A tyrosine juts from a helix of the Eubacteriales ribonuclease P protein component, in a site that also offers exposed strand edges and many lysines and arginines. This protein is the target for a 70-residue minibinder. All structures here are models, and every effect on binding is a computed estimate that no experiment has checked.

Target sequence: MKRFPSVKKSADYQRAYQRGKSRANACLAVYVFPNGMEGNRLGISCSKKIGNSVVRHSLARKLREIFRRNKNLKQGLDIIVVVRKASASADYRKIERAYLELCSRHHILEEEETDGAMAEF

Starting binder: MSEEEKKFLIIMSKESFEKIKKFGKYFENPHVIEEEDGGELIGFFAKKKTAEILDKMDDVEVVDLEEPYQ

Structure prediction before any mutation:
């Protein structure tokens, strides 16, 4: 039984890195590639120098929770998050803002314009 | 197969890349990564030896492609 939709195969990470679109900010770099499935998957990669296993585990746990809580995205995507050195000391909120900023720049947010544009009539 | 065939993703500033691009035969598939302030990073792939040398630069991120998180 699977608890989290992860990118697991090395080939799928390589596909996203080589063929996906990539954007970065100070905290993260994010690659996005269509996966042909119905849902999104998250892959997480870190520099070997980002910190010890406690730091890396903490960052991965934050990213999984951020991914889990932010489901208003286009579906069918592999999203590979590369954690940059600036994230080593970043709290959850800073990492969440960095992730969502990149989702916006990748144009993968499903912005429900609050239906307000339609509903205000 | 040995670790010398293992590849890594390298991310660095465009400025730093310009200083080393002469060694381009060691850099596979260079591509632009767009930064938020209109800046650009360069991503590329390199074998372990090259990655170890580049990892000494301050603005370089070396990412292990074959052992990512789940």
């Amino acid at each position: 039984m699977k608890r989290f939709p992860s990118v697991k195969k090395s080939a799928d990470y390589q596909r996203a890195y080589q063929r996906g679109k990539s954007r970065a900010n100070a905290c993260l770099a994010v690659y996005v590639f269509p996966n042909g499935m119905e849902g999104n998957r998250l892959g997480i990669s870190c520099s070997k120098k980002i910190g010890n296993s406690v730091v890396r585990h903490s960052l991965a746990r934050k990213l999984r929770e951020i991914f889990r809580r932010n489901k208003n995205l286009k579906q069918g995507l592999d999203i590979i998050v590369v954690v940059r050195k600036a994230s080593a000391s970043a709290d959850y909120r800073k990492i969440e803002r960095a992730y969502l900023e990149l989702c916006s720049r990748h144009h993968i947010l499903e912005e429900e314009e609050t239906d307000g544009a339609m509903a205000e009539f | 197969m040995s670790e010398e065939e293992k590849k890594f993703l390298i991310i660095m500033s465009k400025e730093s890349f310009e200083k080393i691009k002469k060694f381009g035969k060691y850099f596979e598939n260079p591509h632009v990564i767009e930064e938020e302030d209109g800046g650009e990073l360069i991503g590329f792939f390199a074998k372990k030896k090259t990655a170890e040398i580049l990892d000494k630069m301050d603005d370089v991120e070396v990412v292990d492609l074959e052992e990512p998180y789940q």

That tyrosine is target Y17, against which binder L9, F45 and L65 initially rest. Nearby, the binder's second strand runs along target S22 to A24, and its tail reaches target I44. Each round mutates the running best, and only mutations that improve it are carried forward.

What does I33P/E61Y do to the starting binder? I33, in the second strand, lies against target S22, R23 and A24, while E61, in the fourth, touches target R84 and K85 and hydrogen-bonds to the K85 backbone. Computed binding goes down sharply, and the model cannot place the binder reliably. Proline may disrupt the strand, or tyrosine may fit poorly beside the basic residues, but the two effects cannot be separated.

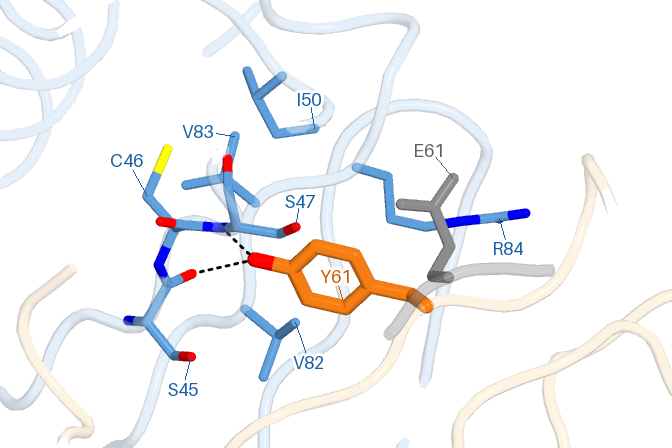
E61Y near target S47, V82 and R84, with the old side chain in gray, the new one in orange and target residues in blue. Throughout, dashed lines are the polar contacts of just the one model drawn; a bond that most other predictions lack is treated as absent in the text.

How does E35R/Y69Q fare? Second-strand E35 touches target A24, forms a salt bridge with R84 and bonds through its backbone to R105; tail residue Y69 pairs its backbone with target I44 and leans on I44 and A60. Computed binding holds about level. R35 retains only the R105 bond, and Q69 finds no lasting partner, so the lost contacts may contribute little.

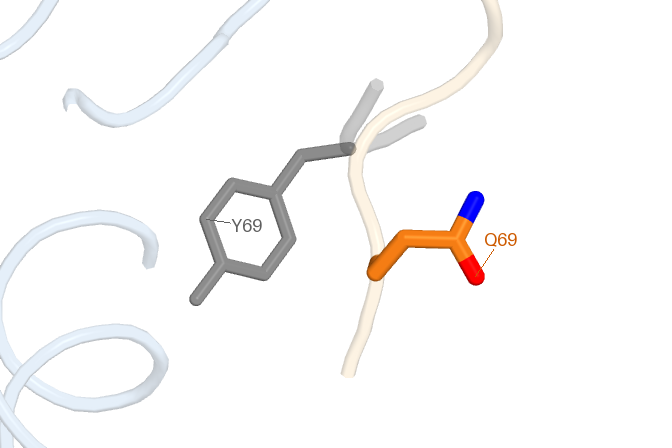
Y69Q, with the old binder overlaid on the new pose and no target residue near enough to draw.

What if E61, beside target R84 and K85, is shortened by E61D? Computed binding goes up, making this the running best. D61 keeps the K85 backbone bond, forms a salt bridge with target R84, and both touches and hydrogen-bonds to target S47. Binder L65 also reaches target Q14. The shorter side chain probably holds its carboxylate where serine and arginine can share it.

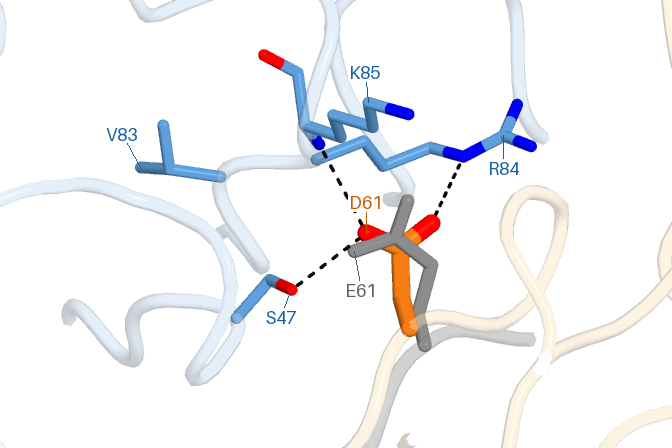
E61D among target S47, R84 and K85.

What comes of Y69V, when Y69 now pairs with the target I44 backbone and rests on R56? Computed binding scarcely moves. V69 preserves the pairing and nestles among target I44, S45, C46, R56, H57 and A60. Touching more residues need not help, and the aromatic ring seems dispensable.

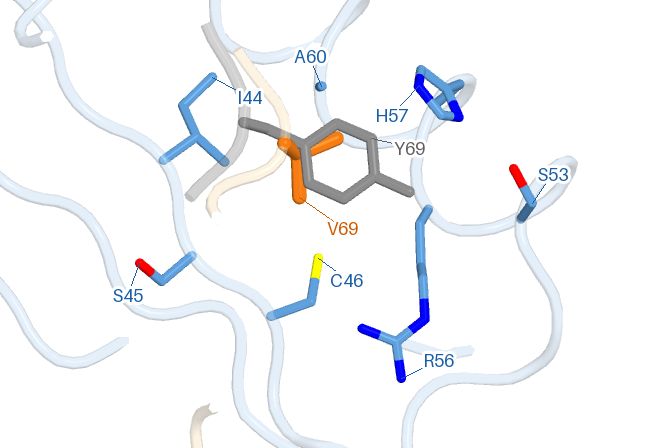
Y69V beside target I44, C46, R56, H57 and A60.

How does the loop after the fourth strand respond to L65I/P68H? L65 lies on target Q14 and Y17 with a backbone bond to S10, and P68 sits against target Y13. Computed binding goes up, and both mutations join the running best. I65 keeps the packing without the S10 bond. H68 still meets target Y13, adds contact with K8, and hydrogen-bonds to S10 and the K8 backbone, while binder Y69 gains target H57. Histidine offers polar groups that proline lacks, a plausible explanation, although neither mutation is tested alone.

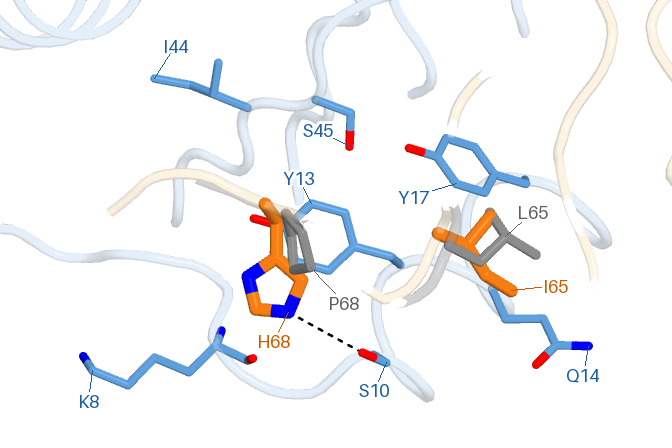
L65I/P68H near target K8, S10, Y13, Q14 and Y17.

What follows from H31V/I33Y in the second strand? H31 touches and hydrogen-bonds to target Y31, and I33 covers target S22 to A24. Computed binding goes down steeply. V31 only grazes target S22, Y33 keeps S22 and A24 but not R23, and binder E34 loses its salt bridge to target R23 and its backbone pairing with A24. The pair appears to loosen the whole strand from the target.

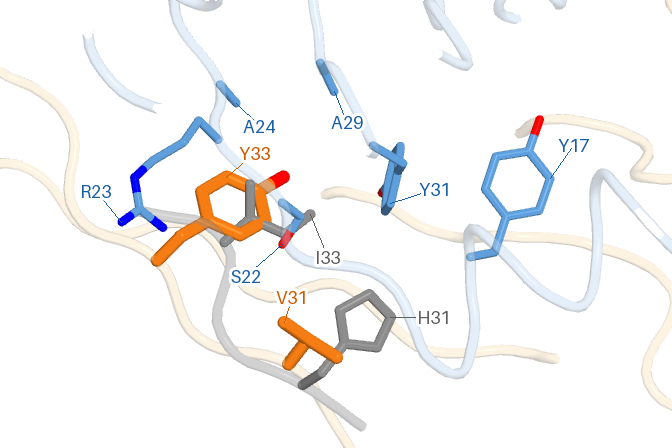
H31V/I33Y facing target S22, R23, A24 and Y31.

Does I11V/Y69F make a difference? First-strand I11 just brushes target A29 and V82; Y69 pairs with target I44 and also lies on C46, R56, H57 and A60. Computed binding stays much the same. V11 skims target R84, F69 reproduces the tyrosine's contacts, and binder E66 gains a hydrogen bond to target S10. The tyrosine hydroxyl appears to add little.

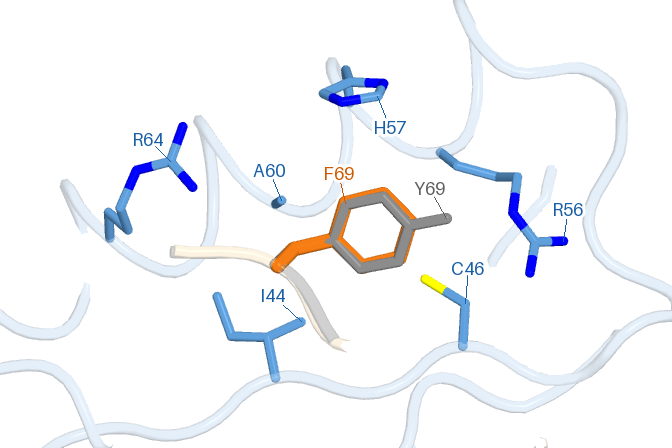
Y69F against target I44, C46, R56, H57 and A60.

What happens when E35M/D55N removes two negative charges? E35 forms a salt bridge with target R84, and D55, in the second helix, holds target K49 by a salt bridge and a backbone bond. Computed binding goes up, and the running best takes both mutations. M35 lies across target A24 and N25 with a backbone bond to R105, N55 keeps its backbone bond, and binder E67 gains a salt bridge to target K48. Methionine's flexible, nonpolar chain may be worth more than an exposed ion pair, though the credit could belong to either mutation.

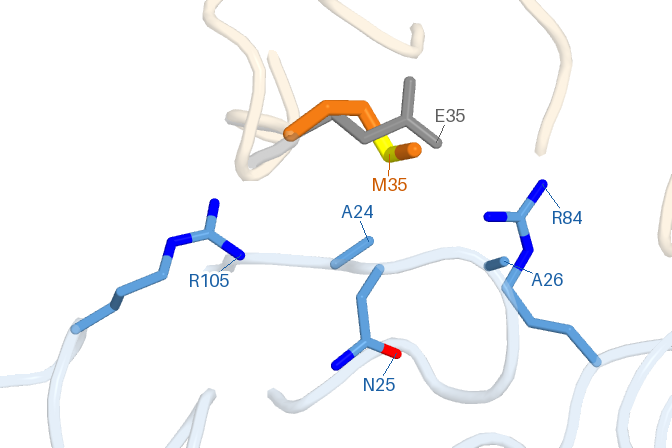
E35M near target A24, N25, R84 and R105.

What is the effect of H31R, given that H31 touches and hydrogen-bonds to target Y31? Computed binding is essentially unchanged. R31 turns to the backbone of target Y17, Q18 and G20, forming hydrogen bonds there and resting on Q18, while binder F8 settles on target K48. One set of polar contacts seems to substitute for another.

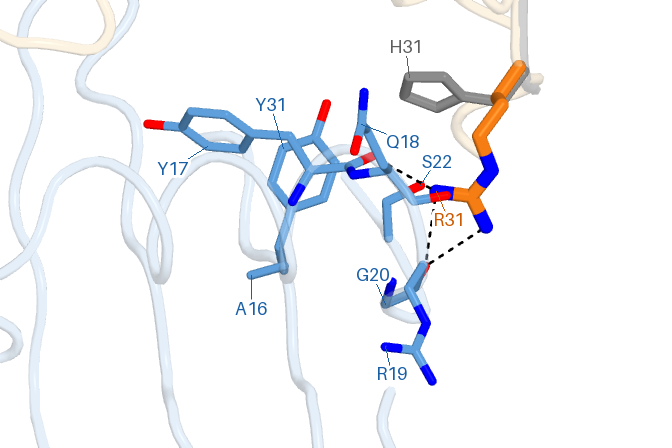
H31R near target Y17, Q18, G20 and Y31.

And how does the combination H31R/E36D compare? H31 again starts on target Y31, and loop residue E36 rests on target N25. Computed binding remains about where it was. R31 finds the same backbone groups, and D36 pairs with the target A24 backbone and touches N25 and R105. However, D36 sits near the like-charged target E101, and binder V32 loses its backbone bond to target S22, so gains and losses may cancel.

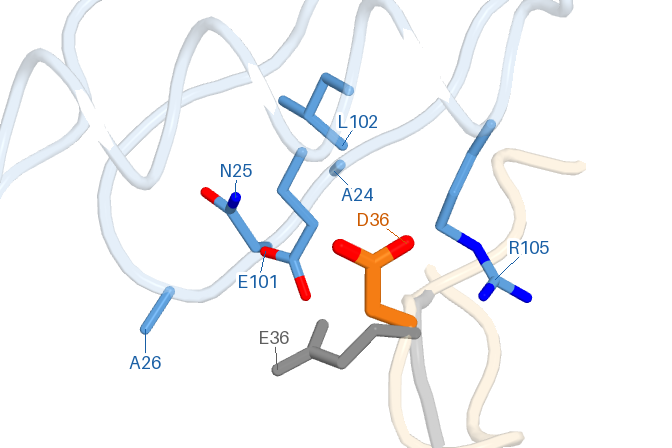
E36D among target A24, N25, E101 and R105.

Where does D61G/Q70M lead? D61 engages target S47, R84 and K85, and terminal Q70 bonds through its backbone to target R64. Computed binding goes down. M70 keeps that bond and adds target S6 and K8, but G61 holds nothing steadily. Binder V63 gains target S45, while V62 loses its pairing with target K48 and E67 its salt bridge to R56. Removing the aspartate is the likelier cause, as it seems to steady the surrounding strand.

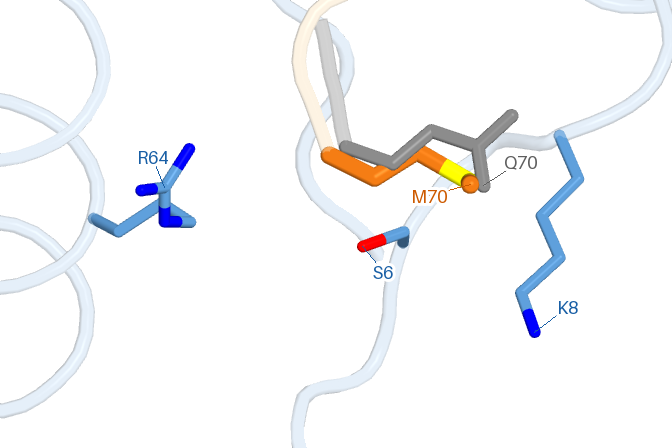
Q70M beside target S6, K8 and R64.

What does E36D do by itself, starting from E36 on target N25? Computed binding shows no real change. D36 keeps N25 and again pairs with the target A24 backbone, a benefit perhaps offset by repulsion from target E101.

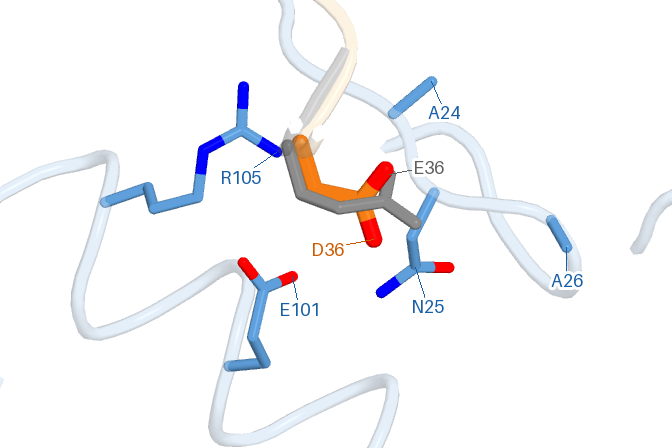
E36D near target A24, N25 and E101.

How do the larger side chains of M35F/V60L fare? M35 covers target A24 and N25 and bonds to R105, while loop residue V60 makes a backbone bond to target K49. Computed binding goes down a long way, and no dependable arrangement of the complex emerges. A rigid ring may not fit where methionine does, but without contacts to inspect, leucine is equally suspect.

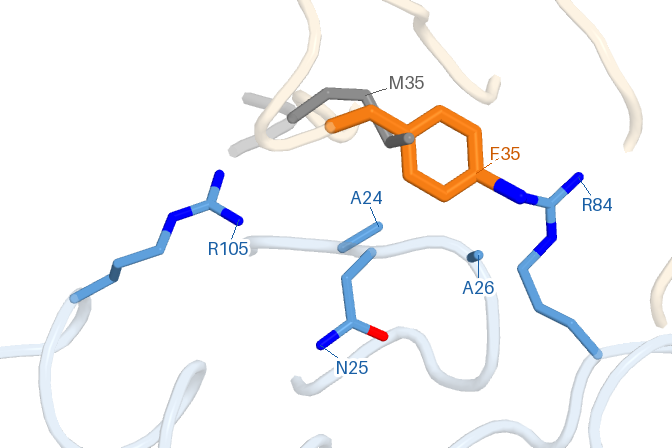
M35F near target A24, N25, R84 and R105.

What about F45W/V62I? Third-strand F45 rests on target Y17 and Q18, and fourth-strand V62 touches target K48 and pairs with its backbone. Computed binding goes down heavily. W45 keeps the same partners, but I62 trades K48 for a backbone bond to target S47. Binder D61 loses its hold on that serine, and V32 its bond to target S22. Added bulk at either position may shift the sheet out of alignment with the target.

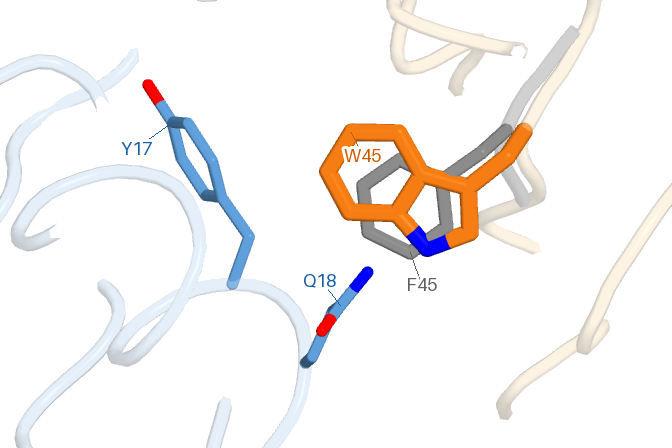
F45W against target Y17 and Q18.

What results from L41Y/D61E? Third-strand L41 lightly touches target A24 and R84, and D61 bonds to target S47, R84 and K85. Computed binding goes down. Y41 only skims R84. E61 retains the salt bridge and the K85 bond, but no longer hydrogen-bonds to S47. This fits the earlier E61D result and suggests that reach matters as well as charge, though Y41 may also contribute.

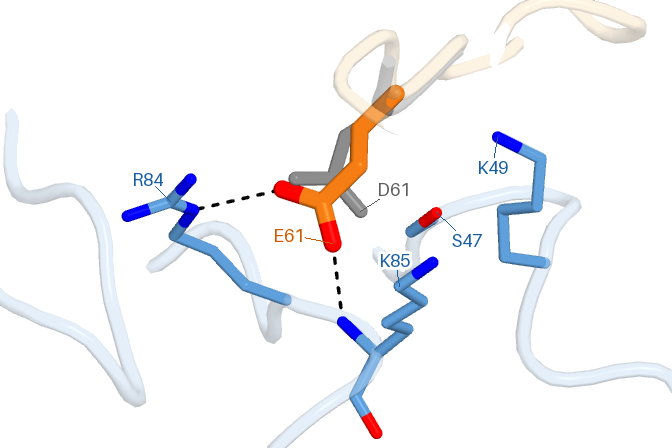
D61E among target S47, K49, R84 and K85.

Does F8Y matter, with first-strand F8 just reaching target K48? Computed binding stays roughly level. Y8 makes the same glancing contact, and its hydroxyl apparently finds no useful partner.

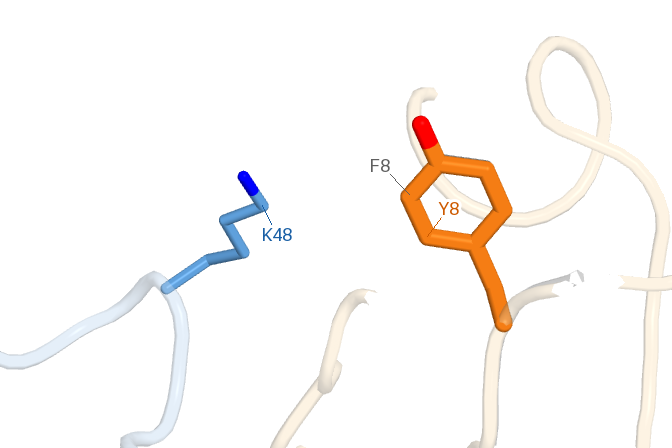
F8Y beside target K48.

What is the outcome of V63L/E66N? Fourth-strand V63 lightly touches target Y17, S45, C46, S47 and V82, and loop residue E66 brushes target S10. Computed binding goes down. Yet L63 sits more firmly on target S45 to S47 and V82, and N66 hydrogen-bonds to S10. These contacts do not explain the decline; crowding by leucine or the loss of a negative charge might.

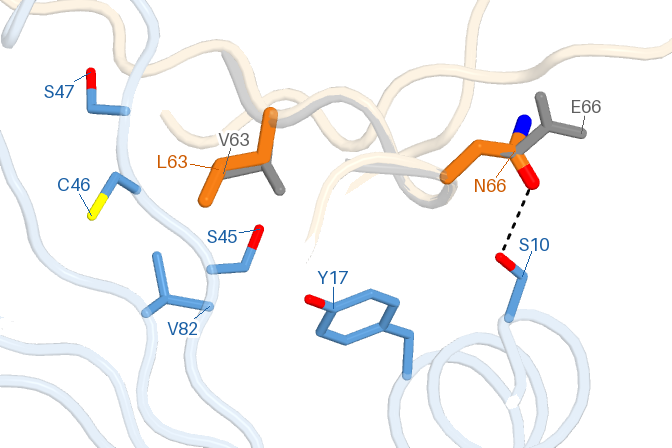
V63L/E66N near target S10, Y17, S45, C46, S47 and V82.

How does M35I/D64Y compare? M35 spans target A24 and N25 with its backbone bond to R105, and fourth-strand D64 grazes target K48. Computed binding goes down by a wide margin. I35 keeps only A24, and Y64 has no stable partner. Binder E36 leaves target N25, and E34 gains a backbone pairing with target S22. Branched isoleucine may displace the strand, or losing an acid near the lysine may be costly.

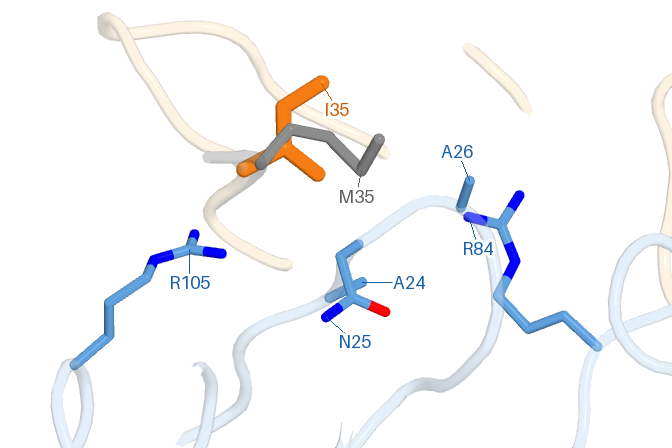
M35I near target A24, N25, R84 and R105.

What does T50Q change, at a second-helix position with no persistent target contact? Computed binding is little affected. Q50 also stays clear of the target, which probably explains the result, although binder F8 comes to rest on target K48.

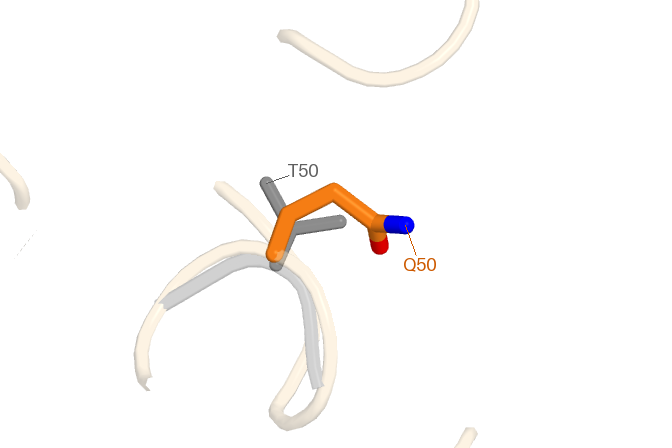
T50Q, with no target residue close enough to show.

The best design overall is the running best from round eight, carrying E35M/D55N/E61D/L65I/P68H. Its predicted binding is far better than that of the starting binder, and its interface is modeled with confidence.

Final binder: MSEEEKKFLIIMSKESFEKIKKFGKYFENPHVIEMEDGGELIGFFAKKKTAEILNKMDDVDVVDIEEHYQ

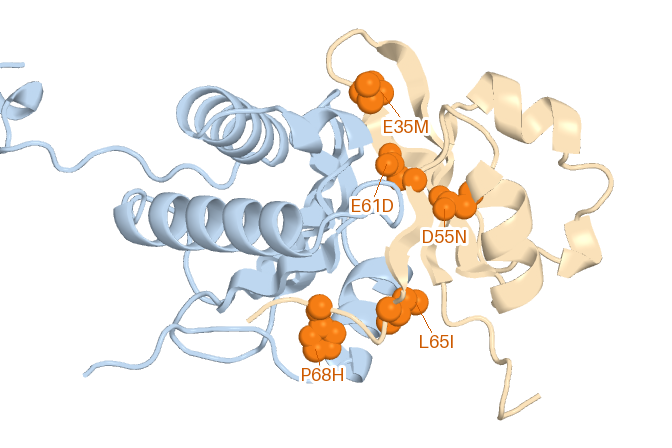
The whole final complex, with the target in pale blue, the binder in pale orange and side chains that differ from the start as orange spheres.

Against this target, the predictions favor a binder that pairs its backbone with the target at separate places: binder E34 with target A24, and V62 with K48. Between them, binder L9, F45 and I65 give target Y17 nonpolar cover. The clearest single preference is a short acid at binder position 61, able to reach both target S47 and R84.

With less certainty, since these were changed in pairs, the models favor isoleucine at binder position 33, flexible methionine at 35 over target A24 and N25, and histidine at 68 between target S10 and Y13. Binder position 31 accepts histidine or arginine, both able to hydrogen-bond, while position 69 tolerates varied side chains and the tested changes at 8 and 50 matter little.

The predictions argue against proline in the pairing strand and against replacing D61, and they counsel caution with extra bulk at binder positions 33, 45 and 60 to 64, or ringed or branched residues at 35. Despite the target's many positive charges, they do not reward every salt bridge, and seem instead to favor side chains whose length and shape leave the backbone pairings intact.